The toxin-antitoxin system antitoxin from Peptoniphilaceae, a ribbon-helix-helix domain protein, posed a problem of mixed chemistry. On its largely helical site, leucine, methionine and phenylalanine lay among charged and amide side chains. An antibody Fv had to cover the hydrophobic surface without stripping water from polar groups that it could not pair.

Target sequence: MDKEKTIDIIAKDMSISKEDAQRMYENIGSFSDILKKAVVGYFNGERKNYSYKGVSIKDIMEKENASYLNAIFSMDLLMKNPEILQFYDKFTFKKDRVIGKND

Starting Fv: VH: EVQLVESGGGLVQPGGSLRLSCAASGFDVSGAFIHWVRQAPGKGLEWVASINTNLDLISYADSVKGRFTISADTSKNTAYLQMNSLRAEDTAVYYCARKTLEFGSFRIRFDFRGFDYWGQGTLVTVSS VL: DIQMTQSPSSLSASVGDRVTITCRASQSIYNFLAWYQQKPGKAPKLLIYSASKLQSGVPSRFSGSRSGTDFTLTISSLQPEDFATYYCQQALQRPYTFGQGTKVEIK

Modelled complex:
């Protein structure tokens, strides 16, 4: 991917400074393989609906009113901080709630 | 009101075992991330382990992997830290804590509060 | 692992002084930085979360700021109850890591 073009697209999409977009770009290196594929796919016109623990990119887009690209970064944060799962209906405190599917 | 109360600390020989308890009130332990954080005498803070039973998520610091086991009994609203193969460097006050998560207005849309609820701590001493 | 380097290790100050403590992350942690106060024999108390947001019940003389991977805790006018040890902590990812602490002592 073209680094400078990618940084500019991140900055515009998320309405953030170029400095902050560069820091987000640098964090792509720490993404899981699935999320790295999601980024590559995005720039190739793909919009695959990857999931982690029953929360999909589409679920994140809807919950956070976020673009697909923004939702990829939100999913990386979710994978690093599974506490975020608390905000999705699939993960309420009920004992009989179905556990999200990921691996 | 949220409360956390640790118990089970004491003196143990190297290679020994000890089980710590973290009794929670004011919230259901099963739906929260319960964390253990320790502090060696005169030293700083070290995160040890966390559990959420509803999400089936457990994680450990590398310094304790394979020796410590975190668990919870939801019927007693209590988390546990089973400590095996104890070493002198495990000597510390052990705190249980809850980390609060809040929606934020930042670009990633989450504010991670640190540990805003702590127990009083329980002392574990590993010595001959 | 993300290393948190805190400075100074200790400082001496008088009531009314402006105190500044710094913390540097070894990589980007965005704004996911917390500050704690700890008094002897007590659990840590959360002061600041998300680098700059004041925890409920914490006096407004405490403030936090960020510049890149550098974070600052400021006490604008030190009070007698503020003599304690202060810790920063990254809250981005496991393992959560803390700075080594800054002891603020009476001059």
């Amino acid at each position: 991917m073209d680094k400078e073009k990618t940084i500019d697209i991140i900055a515009k999409d998320m309405s953030i400074s170029k400095e902050d977009a560069q820091r987000m770009y640098e964090n792509i290196g720490s993404f899981s393989d699935i999320l790295k594929k999601a980024v590559v796919g995005y720039f190739n016109g793909e919009r695959k609906n990857y999931s982690y623990k029953g929360v999909s990119i589409k679920d994140i887009m809807e919950k956070e009113n976020a673009s697909y690209l923004n939702a990829i970064f939100s999913m990386d944060l979710l994978m690093k901080n599974p506490e975020i799962l608390q905000f999705y209906d699939k993960f309420t405190f009920k004992k009989d709630r179905v556990i999200g599917k990921n691996d | 009101e949220v409360q956390l109360v640790e118990s089970g600390g004491g003196l143990v020989q190297p290679g020994g075992s000890l089980r710590l308890s973290c009794a929670a009130s004011g919230f259901d332990v099963s739906g929260a991330f319960i964390h253990w954080v320790r502090q060696a005498p005169g030293k700083g803070l070290e995160w040890v382990a966390s559990i959420n039973t509803n999400l089936d998520l457990i994680s450990y610091a590398d310094s304790v992997k394979g020796r410590f086991t975190i668990s919870a009994d939801t019927s007693k609203n209590t988390a546990y830290l089973q400590m095996n193969s104890l070493r002198a460097e495990d000597t510390a006050v052990y705190y249980c804590a809850r980390k609060t998560l809040e929606f934020g207005s930042f670009r990633i849309r989450f504010d991670f509060r640190g540990f805003d609820y702590w127990g009083q701590g329980t002392l574990v001493t590993v010595s001959s | 692992d993300i290393q948190m380097t805190q400075s100074p290790s200790s400082l001496s100050a008088s009531v009314g002084d402006r105190v500044t403590i710094t913390c540097r992350a070894s990589q980007s942690i965005y704004n996911f930085l917390a500050w704690y106060q700890q008094k002897p024999g007590k659990a840590p108390k959360l002061l600041i979360y998300s680098a700059s947001k004041l925890q409920s019940g914490v006096p407004s003389r405490f403030s936090g700021s960020r510049s890149g991977t550098d974070f600052t805790l400021t006490i604008s006018s030190l009070q007698p109850e503020d003599f304690a040890t202060y810790y920063c902590q990254q809250a981005l990812q496991r393992p959560y890591t803390f700075g080594q602490g800054t002891k603020v002592e009476i001059k």

All structures and changes in binding described here were computer predictions, with nothing measured at the bench. Binder residues carry H: or L: for the heavy or light chain, target residues have no prefix, and numbering is sequential along each chain rather than by an antibody scheme.

At the start, CDR-H3 lay against Met24, Leu77, Ile84 and Phe87, CDR-H2 reached Leu85 and Phe91, and the light chain hydrogen-bonded to Asn27, Asn81 and Glu83. Each variant was made from, and compared with, the best design so far, called the parent sequence.

The first variant combined H:F33R and H:L55V. In CDR-H1, H:Phe33 had rested on Pro82 and Glu83, while H:Leu55 in CDR-H2 had touched Leu85 and Phe91. Computed binding went down. The variant could not be placed reliably, so its contacts were unknown. Valine may have been too short for the hydrophobic patch, but the new arginine could equally have been responsible.

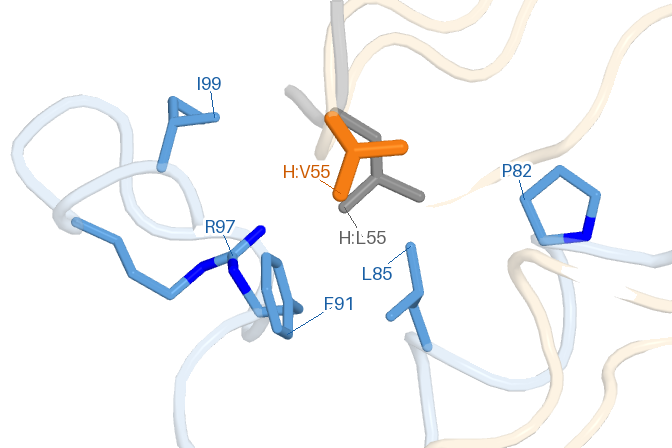
H:L55V overlaid on the parent pose near Leu85 and Phe91, with the old side chain gray, the new one orange and target residues blue. Only one of the repeated predictions is pictured each time, with dashes for its possible hydrogen bonds; some don't hold up in repeat predictions, and the text doesn't count them.

H:K99S and L:R94M replaced two residues that had each formed a salt bridge with Glu83. The modelled interaction got weaker, and no dependable binding geometry emerged. Removing both positive charges plausibly left the carboxylate poorly compensated at the interface.

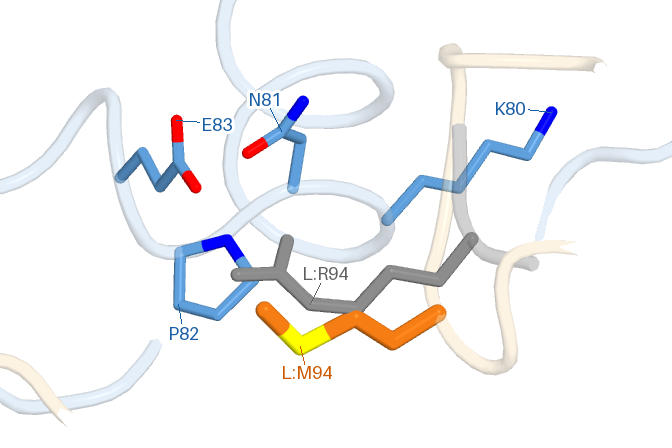
L:R94M beside Lys80, Asn81, Pro82 and Glu83.

Next came L:S28A with L:L92E. L:Ser28 had only grazed Arg23 and Asn27, and L:Leu92 in CDR-L3 had hydrogen-bonded to Asn81 through its backbone. Computed binding fell, and the pose was too uncertain to interpret. Glutamate could in principle make the same backbone bond, so one possible cost was partial burial of its charge.

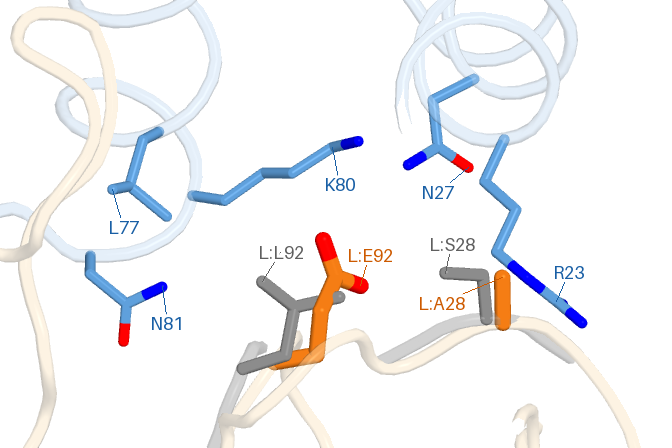
L:L92E and L:S28A overlaid on the parent pose near Arg23, Asn27, Leu77, Lys80 and Asn81.

H:F33G and H:F112L removed two aromatic rings, the first from Pro82 and Glu83, the second, in CDR-H3, from Leu77, Asn81 and Ile84. The modelled interaction got stronger, and both changes entered the parent sequence. H:Gly33 made no lasting contact, while H:Leu112 kept Leu77 and Asn81. The binder shifted, moving H:Leu55 from Leu85 to Glu83, bringing H:Arg107 to Met14 and breaking the H:Lys99 salt bridge. Less bulk may have allowed a better overall seating, which evidently did not require that bridge.

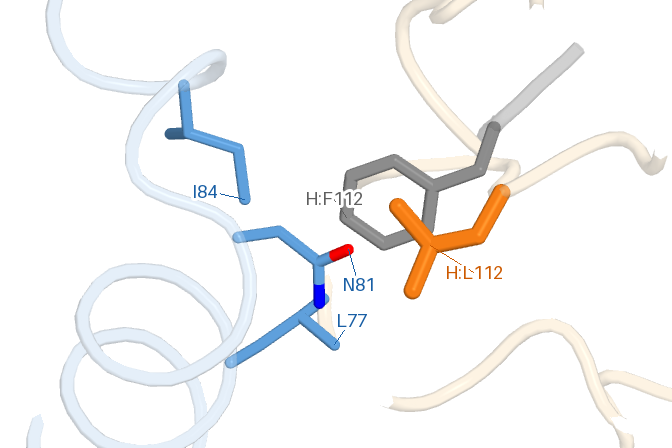
H:F112L with Leu77, Asn81 and Ile84.

The following variant carried H:D56G, H:F103R and L:L92Y. H:Asp56 had formed a salt bridge with Lys94, H:Phe103 had no stable partner in this pose, and L:Leu92 had touched Lys80 besides bonding to Asn81. Computed binding went up, and all three were carried forward. L:Tyr92 kept those contacts, covered Leu77 and hydrogen-bonded to Asp76, while H:Arg103 lay against Phe87 and H:Gly56 gave up Lys94. A ring with a polar tip seemed well suited to a boundary between hydrophobic and charged surface, although its contribution was not isolated.

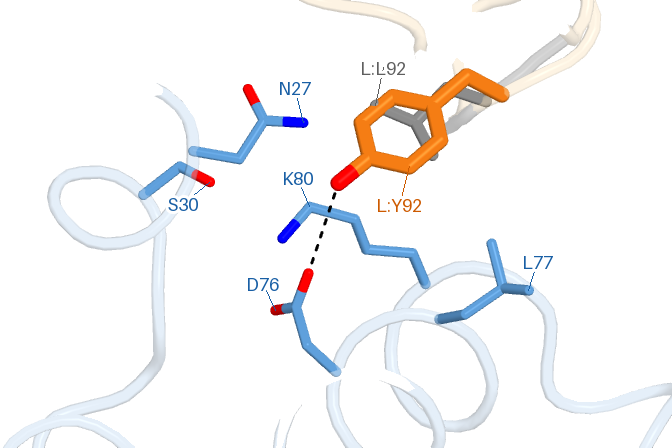
L:L92Y among Asn27, Asp76, Leu77 and Lys80.

H:I58L, L:Y30F and L:Y92H were then made together. H:Ile58 had no regular contact, L:Tyr30 had lain against Arg23, Met24 and Asn27 with a hydrogen bond to the last, and L:Tyr92 had engaged Asp76, Leu77, Lys80 and Asn81. The modelled interaction weakened. In a shifted pose, L:Phe30 lost Arg23 and the Asn27 bond, L:His92 lost Asp76 and Leu77, and L:Tyr96 no longer bonded to Asn81. The missing hydroxyl at L:30 and the smaller ring at L:92 were the likeliest causes.

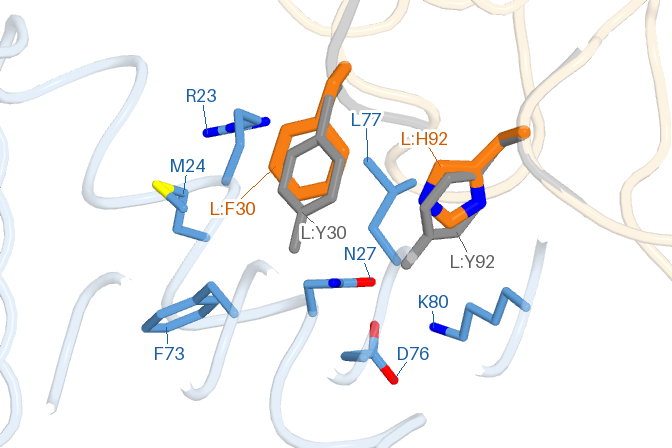
L:Y92H and L:Y30F near Arg23, Met24, Asn27, Asp76 and Leu77.

Another variant paired H:L55N with H:R103V. The leucine had contacted Glu83, Gln86 and Phe91, and the arginine Phe87. Computed binding went down sharply. H:Asn55 touched only Leu85 and H:Val103 found no steady partner. The binder moved, gaining heavy-chain contacts with Ile99 and Gly100 that did not make up the loss. A polar amide probably suited the Phe91 patch poorly, and valine probably lacked the reach for Phe87.

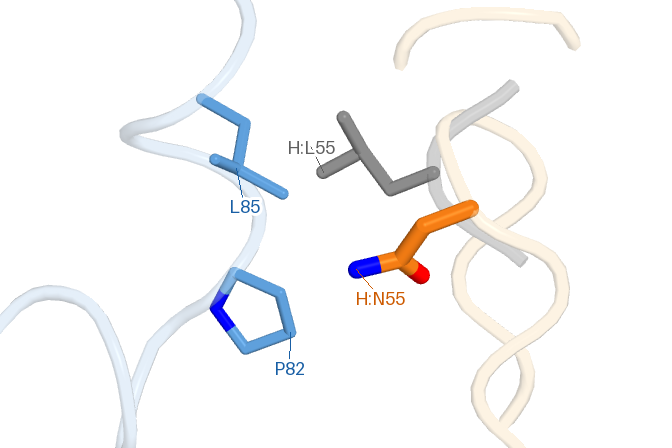
H:L55N near Pro82 and Leu85, with the parent binder overlaid on the variant's pose.

H:L55F and L:Y92W enlarged the leucine on Glu83, Gln86 and Phe91 and the tyrosine on Asp76, Leu77 and Lys80. The modelled interaction became weaker. H:Phe55 nevertheless added Leu85 and Phe93, and the heavy chain gained contacts with Ile99. L:Trp92 kept its packing and backbone bond but lost the Asp76 hydrogen bond. That loss, or an awkward fit of a larger ring, may have outweighed the extra contact.

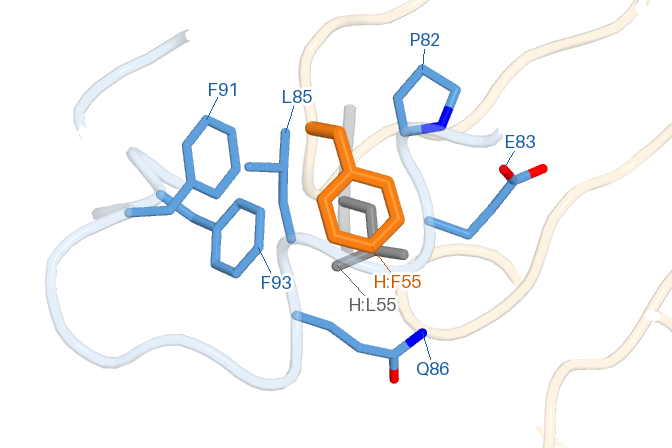
H:L55F among Glu83, Leu85, Gln86, Phe91 and Phe93.

In the variant with H:I51F and L:F32H, the old isoleucine had made no consistent contact, while the phenylalanine, in CDR-L1, had leaned on Leu77. Computed binding dropped. H:Phe51 did not engage the target, L:His32 still touched Leu77, and H:Leu55 lost Gln86. Polar histidine may have been a poorer cover for leucine, or the larger residue at H:51 may have disturbed CDR-H2.

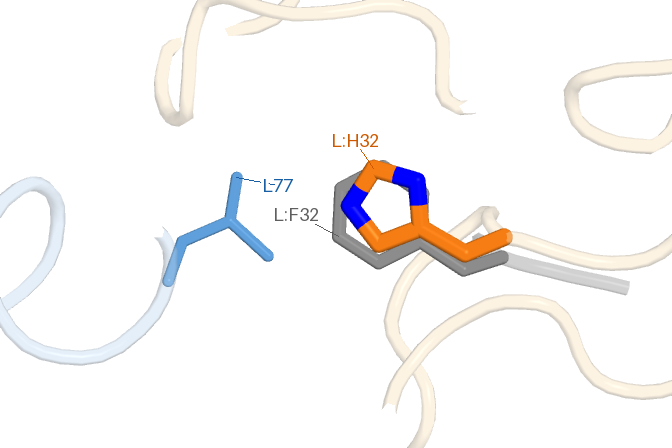
L:F32H beside Leu77.

L:Y92W was tried again, now with H:F110Y. H:Phe110 had sat on Ile84 and Phe87, and L:Tyr92 on Leu77 and Lys80 with its bond to Asp76. Computed binding stayed about level, and the parent sequence was retained. Both new rings preserved the packing, although the Asp76 bond and the L:Tyr96 bond to Asn81 disappeared. Unless H:Tyr110 was compensating, tryptophan was tolerable here, which pointed to H:L55F as the earlier liability.

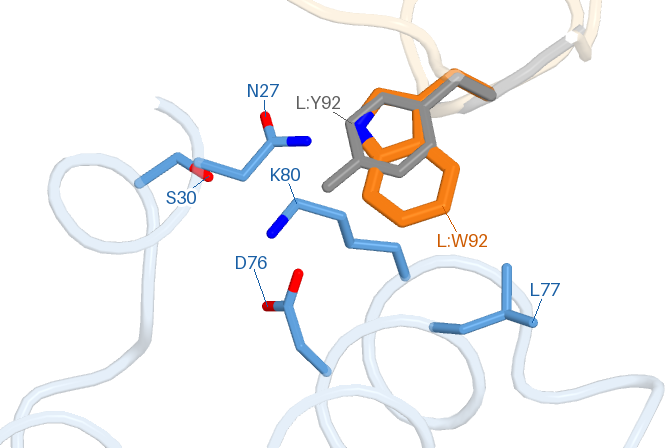
L:Y92W with Asn27, Asp76, Leu77 and Lys80.

H:T53L and L:Q27H altered the rim, where H:Thr53 had brushed Phe93 and Ile99 and L:Gln27 had scarcely reached the target's Asn27. The modelled interaction was essentially unchanged, and neither change was kept. H:Leu53 met Val98, while L:His27 had no stable contact. Hydrophobic contact at this edge apparently added little.

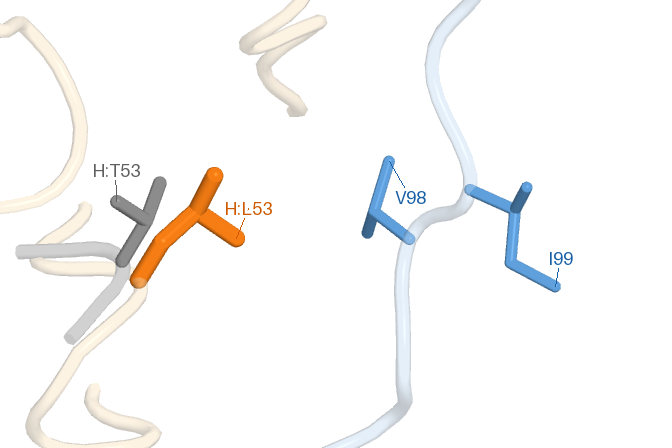
H:T53L next to Val98 and Ile99.

Within CDR-H3, H:L101V was combined with H:R107P. H:Leu101 had touched Glu83, Ile84 and Phe87, whereas H:Arg107 by now had no persistent partner. Computed binding rose, and this variant became the parent sequence. H:Val101 retained only Glu83, but H:Pro107 settled on Met24 and its backbone hydrogen-bonded to Asn70. As the pose shifted, H:Phe106 reached Met14 and H:Arg109 also bonded to Asn70, though H:Arg103 approached the like charge of Lys63. Proline restricts backbone rotation and may have held the loop in a favorable shape, with the smaller valine perhaps making room.

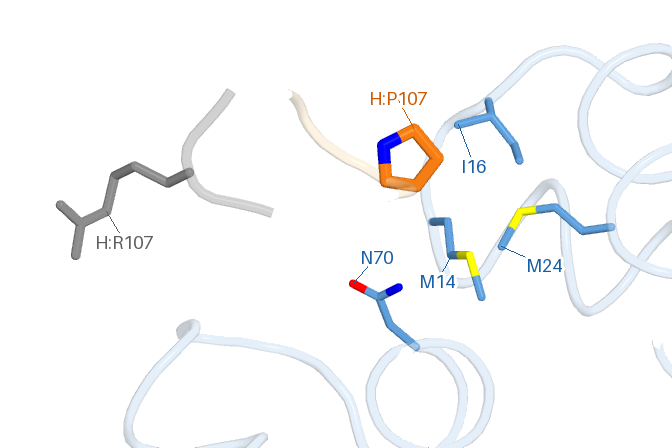
H:R107P near Met14, Met24 and Asn70, with the parent binder overlaid on the variant's pose.

H:G33F and H:K99F placed rings where glycine had made no steady contact and lysine had just skimmed Asn81. The modelled interaction got weaker. H:Phe33 contacted Pro82, Glu83 and Gln86, and H:Phe99 also met Glu83. The binder shifted, and despite gains such as a bond from H:His35 to Glu83, H:Leu55 lost Glu83 and H:Leu57 lost Pro82. Crowding a carboxylate with nonpolar rings was plausibly unfavorable, consistent with the earlier gain when H:Phe33 was removed.

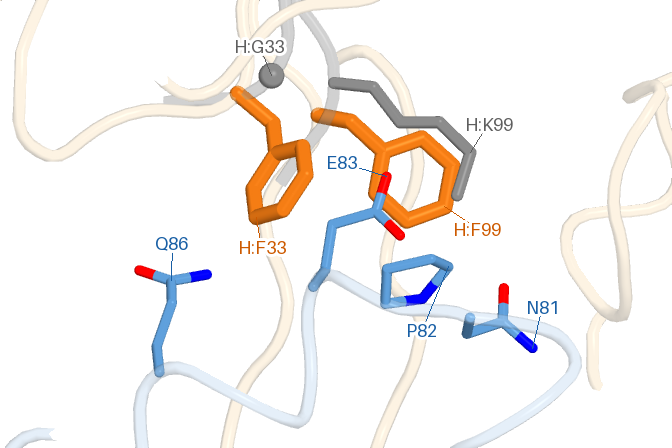
H:G33F and H:K99F around Asn81, Pro82, Glu83 and Gln86.

H:T53L returned alongside H:R103F and H:F106V. H:Thr53 had no firm contact, H:Arg103 had lain on Phe87 and formed a salt bridge with Glu64 near Lys63, and H:Phe106 had covered Met14. Computed binding declined. H:Leu53 again found Val98, but neither new CDR-H3 residue held the target, and H:Arg109 lost its Asn70 bond. Because H:T53L had appeared in a neutral variant, the CDR-H3 changes were the more probable cause.

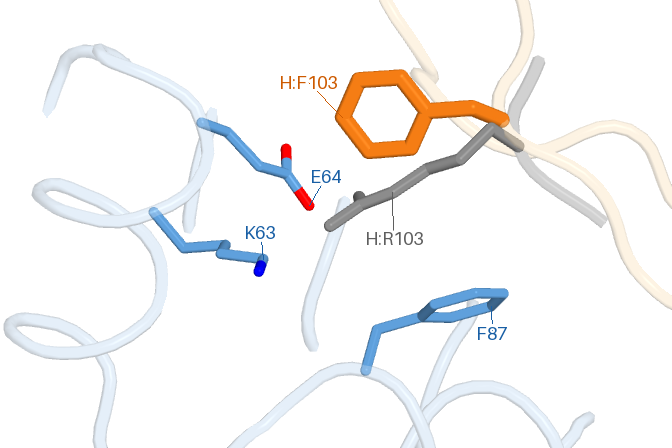
H:R103F near Lys63, Glu64 and Phe87.

H:R103F was also paired with H:N54S, replacing the arginine on Glu64 and Phe87 and an asparagine that had touched Phe93. The result was a weaker modelled interaction. H:Ser54 kept Phe93 and H:Phe103 kept Phe87, but the salt bridge was gone and H:Leu55 lost Phe91. Arginine probably fitted better because it offered both a long chain for Phe87 and a charge for Glu64, although a cost from serine could not be excluded.

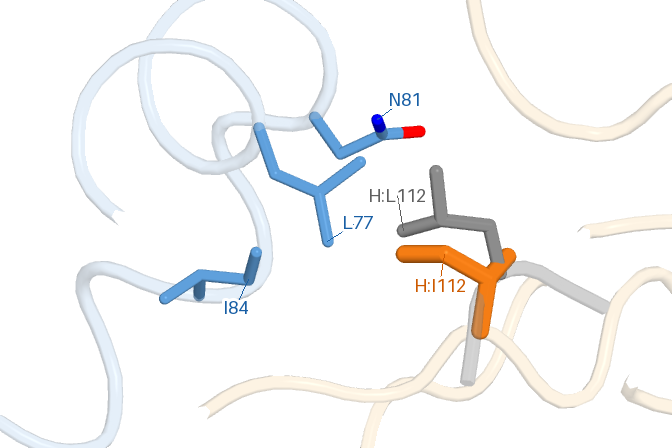
H:L112I with Leu77, Asn81 and Ile84.



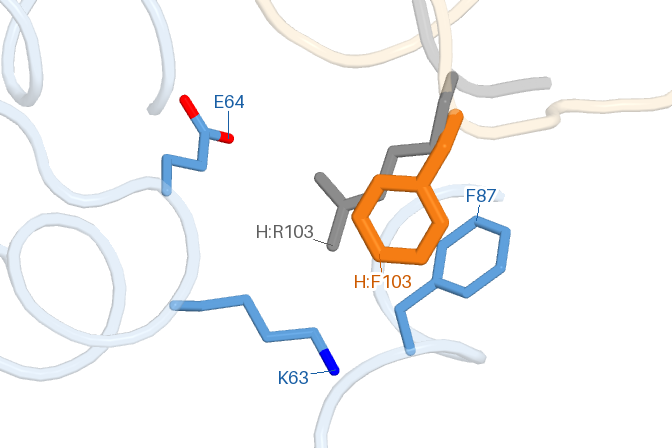
H:R103F with Lys63, Glu64 and Phe87.

H:V101L and H:F106D changed residues that had rested on Glu83 and Met14, respectively. Computed binding went down. H:Leu101 regained Ile84 and Phe87, but H:Asp106 made no lasting contact, and H:Arg109 lost its bond to Asn70. The same losses had accompanied valine at H:106, suggesting that a long or large nonpolar side chain on Met14 helped position the loop.

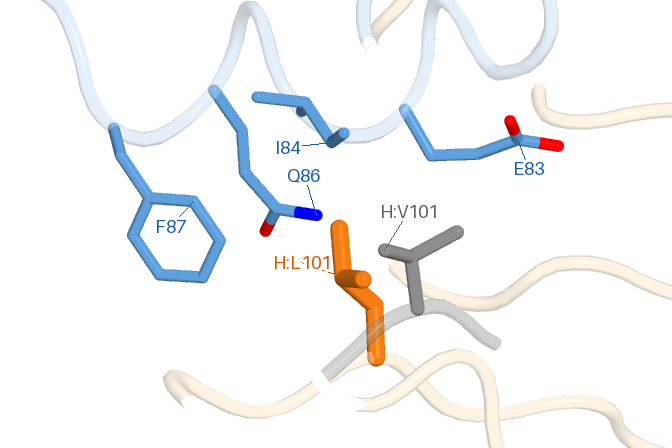
H:V101L among Glu83, Ile84, Gln86 and Phe87.

Between the two H:R103F variants, H:S30D, H:F106M and H:L112I had been tried on the same parent sequence. H:Ser30 had no stable contact, H:Phe106 had touched Met14, and H:Leu112 Asn81. Computed binding was about the same, and the changes were not kept. H:Asp30 stayed unengaged, H:Met106 retained Met14, and H:Ile112 touched Leu77 as well as Asn81, so similar hydrophobic side chains seemed acceptable at both CDR-H3 positions.

The best design carried H:F33G, H:D56G, H:L101V, H:F103R, H:R107P, H:F112L and L:L92Y. Its modelled interaction was far stronger than that of the starting Fv, and its interface was predicted with confidence.

Final Fv: VH: EVQLVESGGGLVQPGGSLRLSCAASGFDVSGAGIHWVRQAPGKGLEWVASINTNLGLISYADSVKGRFTISADTSKNTAYLQMNSLRAEDTAVYYCARKTVERGSFPIRFDLRGFDYWGQGTLVTVSS VL: DIQMTQSPSSLSASVGDRVTITCRASQSIYNFLAWYQQKPGKAPKLLIYSASKLQSGVPSRFSGSRSGTDFTLTISSLQPEDFATYYCQQAYQRPYTFGQGTKVEIK

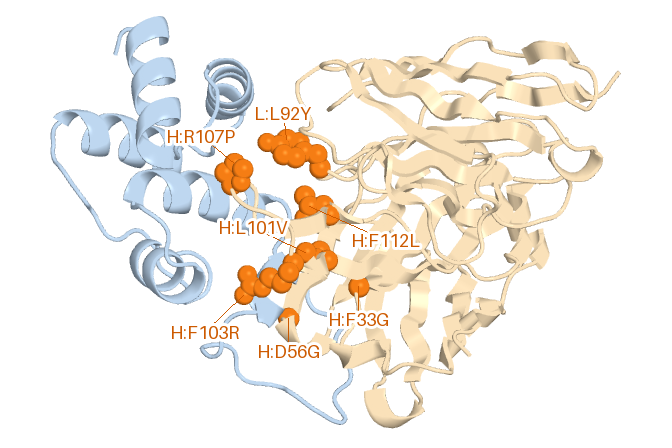
The whole final complex, with the target pale blue, the binder pale orange and side chains that differ from the start as orange spheres.

Since changes always came in groups, the preferences at single positions remained inferences. In CDR-H3, the predictions favored arginine at H:103 for Glu64 and Phe87, phenylalanine or methionine at H:106 for Met14, and proline at H:107 against Met24, with H:Arg109 bonding to Asn70. An aromatic ring at H:110 covered Ile84 and Phe87, while modest aliphatic residues served at H:101 and H:112. Elsewhere, they favored glycine at H:33, leucine at H:55 against Phe91, tyrosine at L:30 for Asn27, phenylalanine at L:32 and a large aromatic residue at L:92 over Leu77, and a positive partner for Glu83, supplied by L:Arg94.

The predictions disfavored removing both positive charges near Glu83, crowding it with rings, replacing H:Leu55 with a shorter, polar or bulkier residue, and putting short or polar side chains against Met14 or histidine against Leu77. Added contact alone did not reliably raise computed binding, which tended to be highest when packing left room for the polar groups to find partners.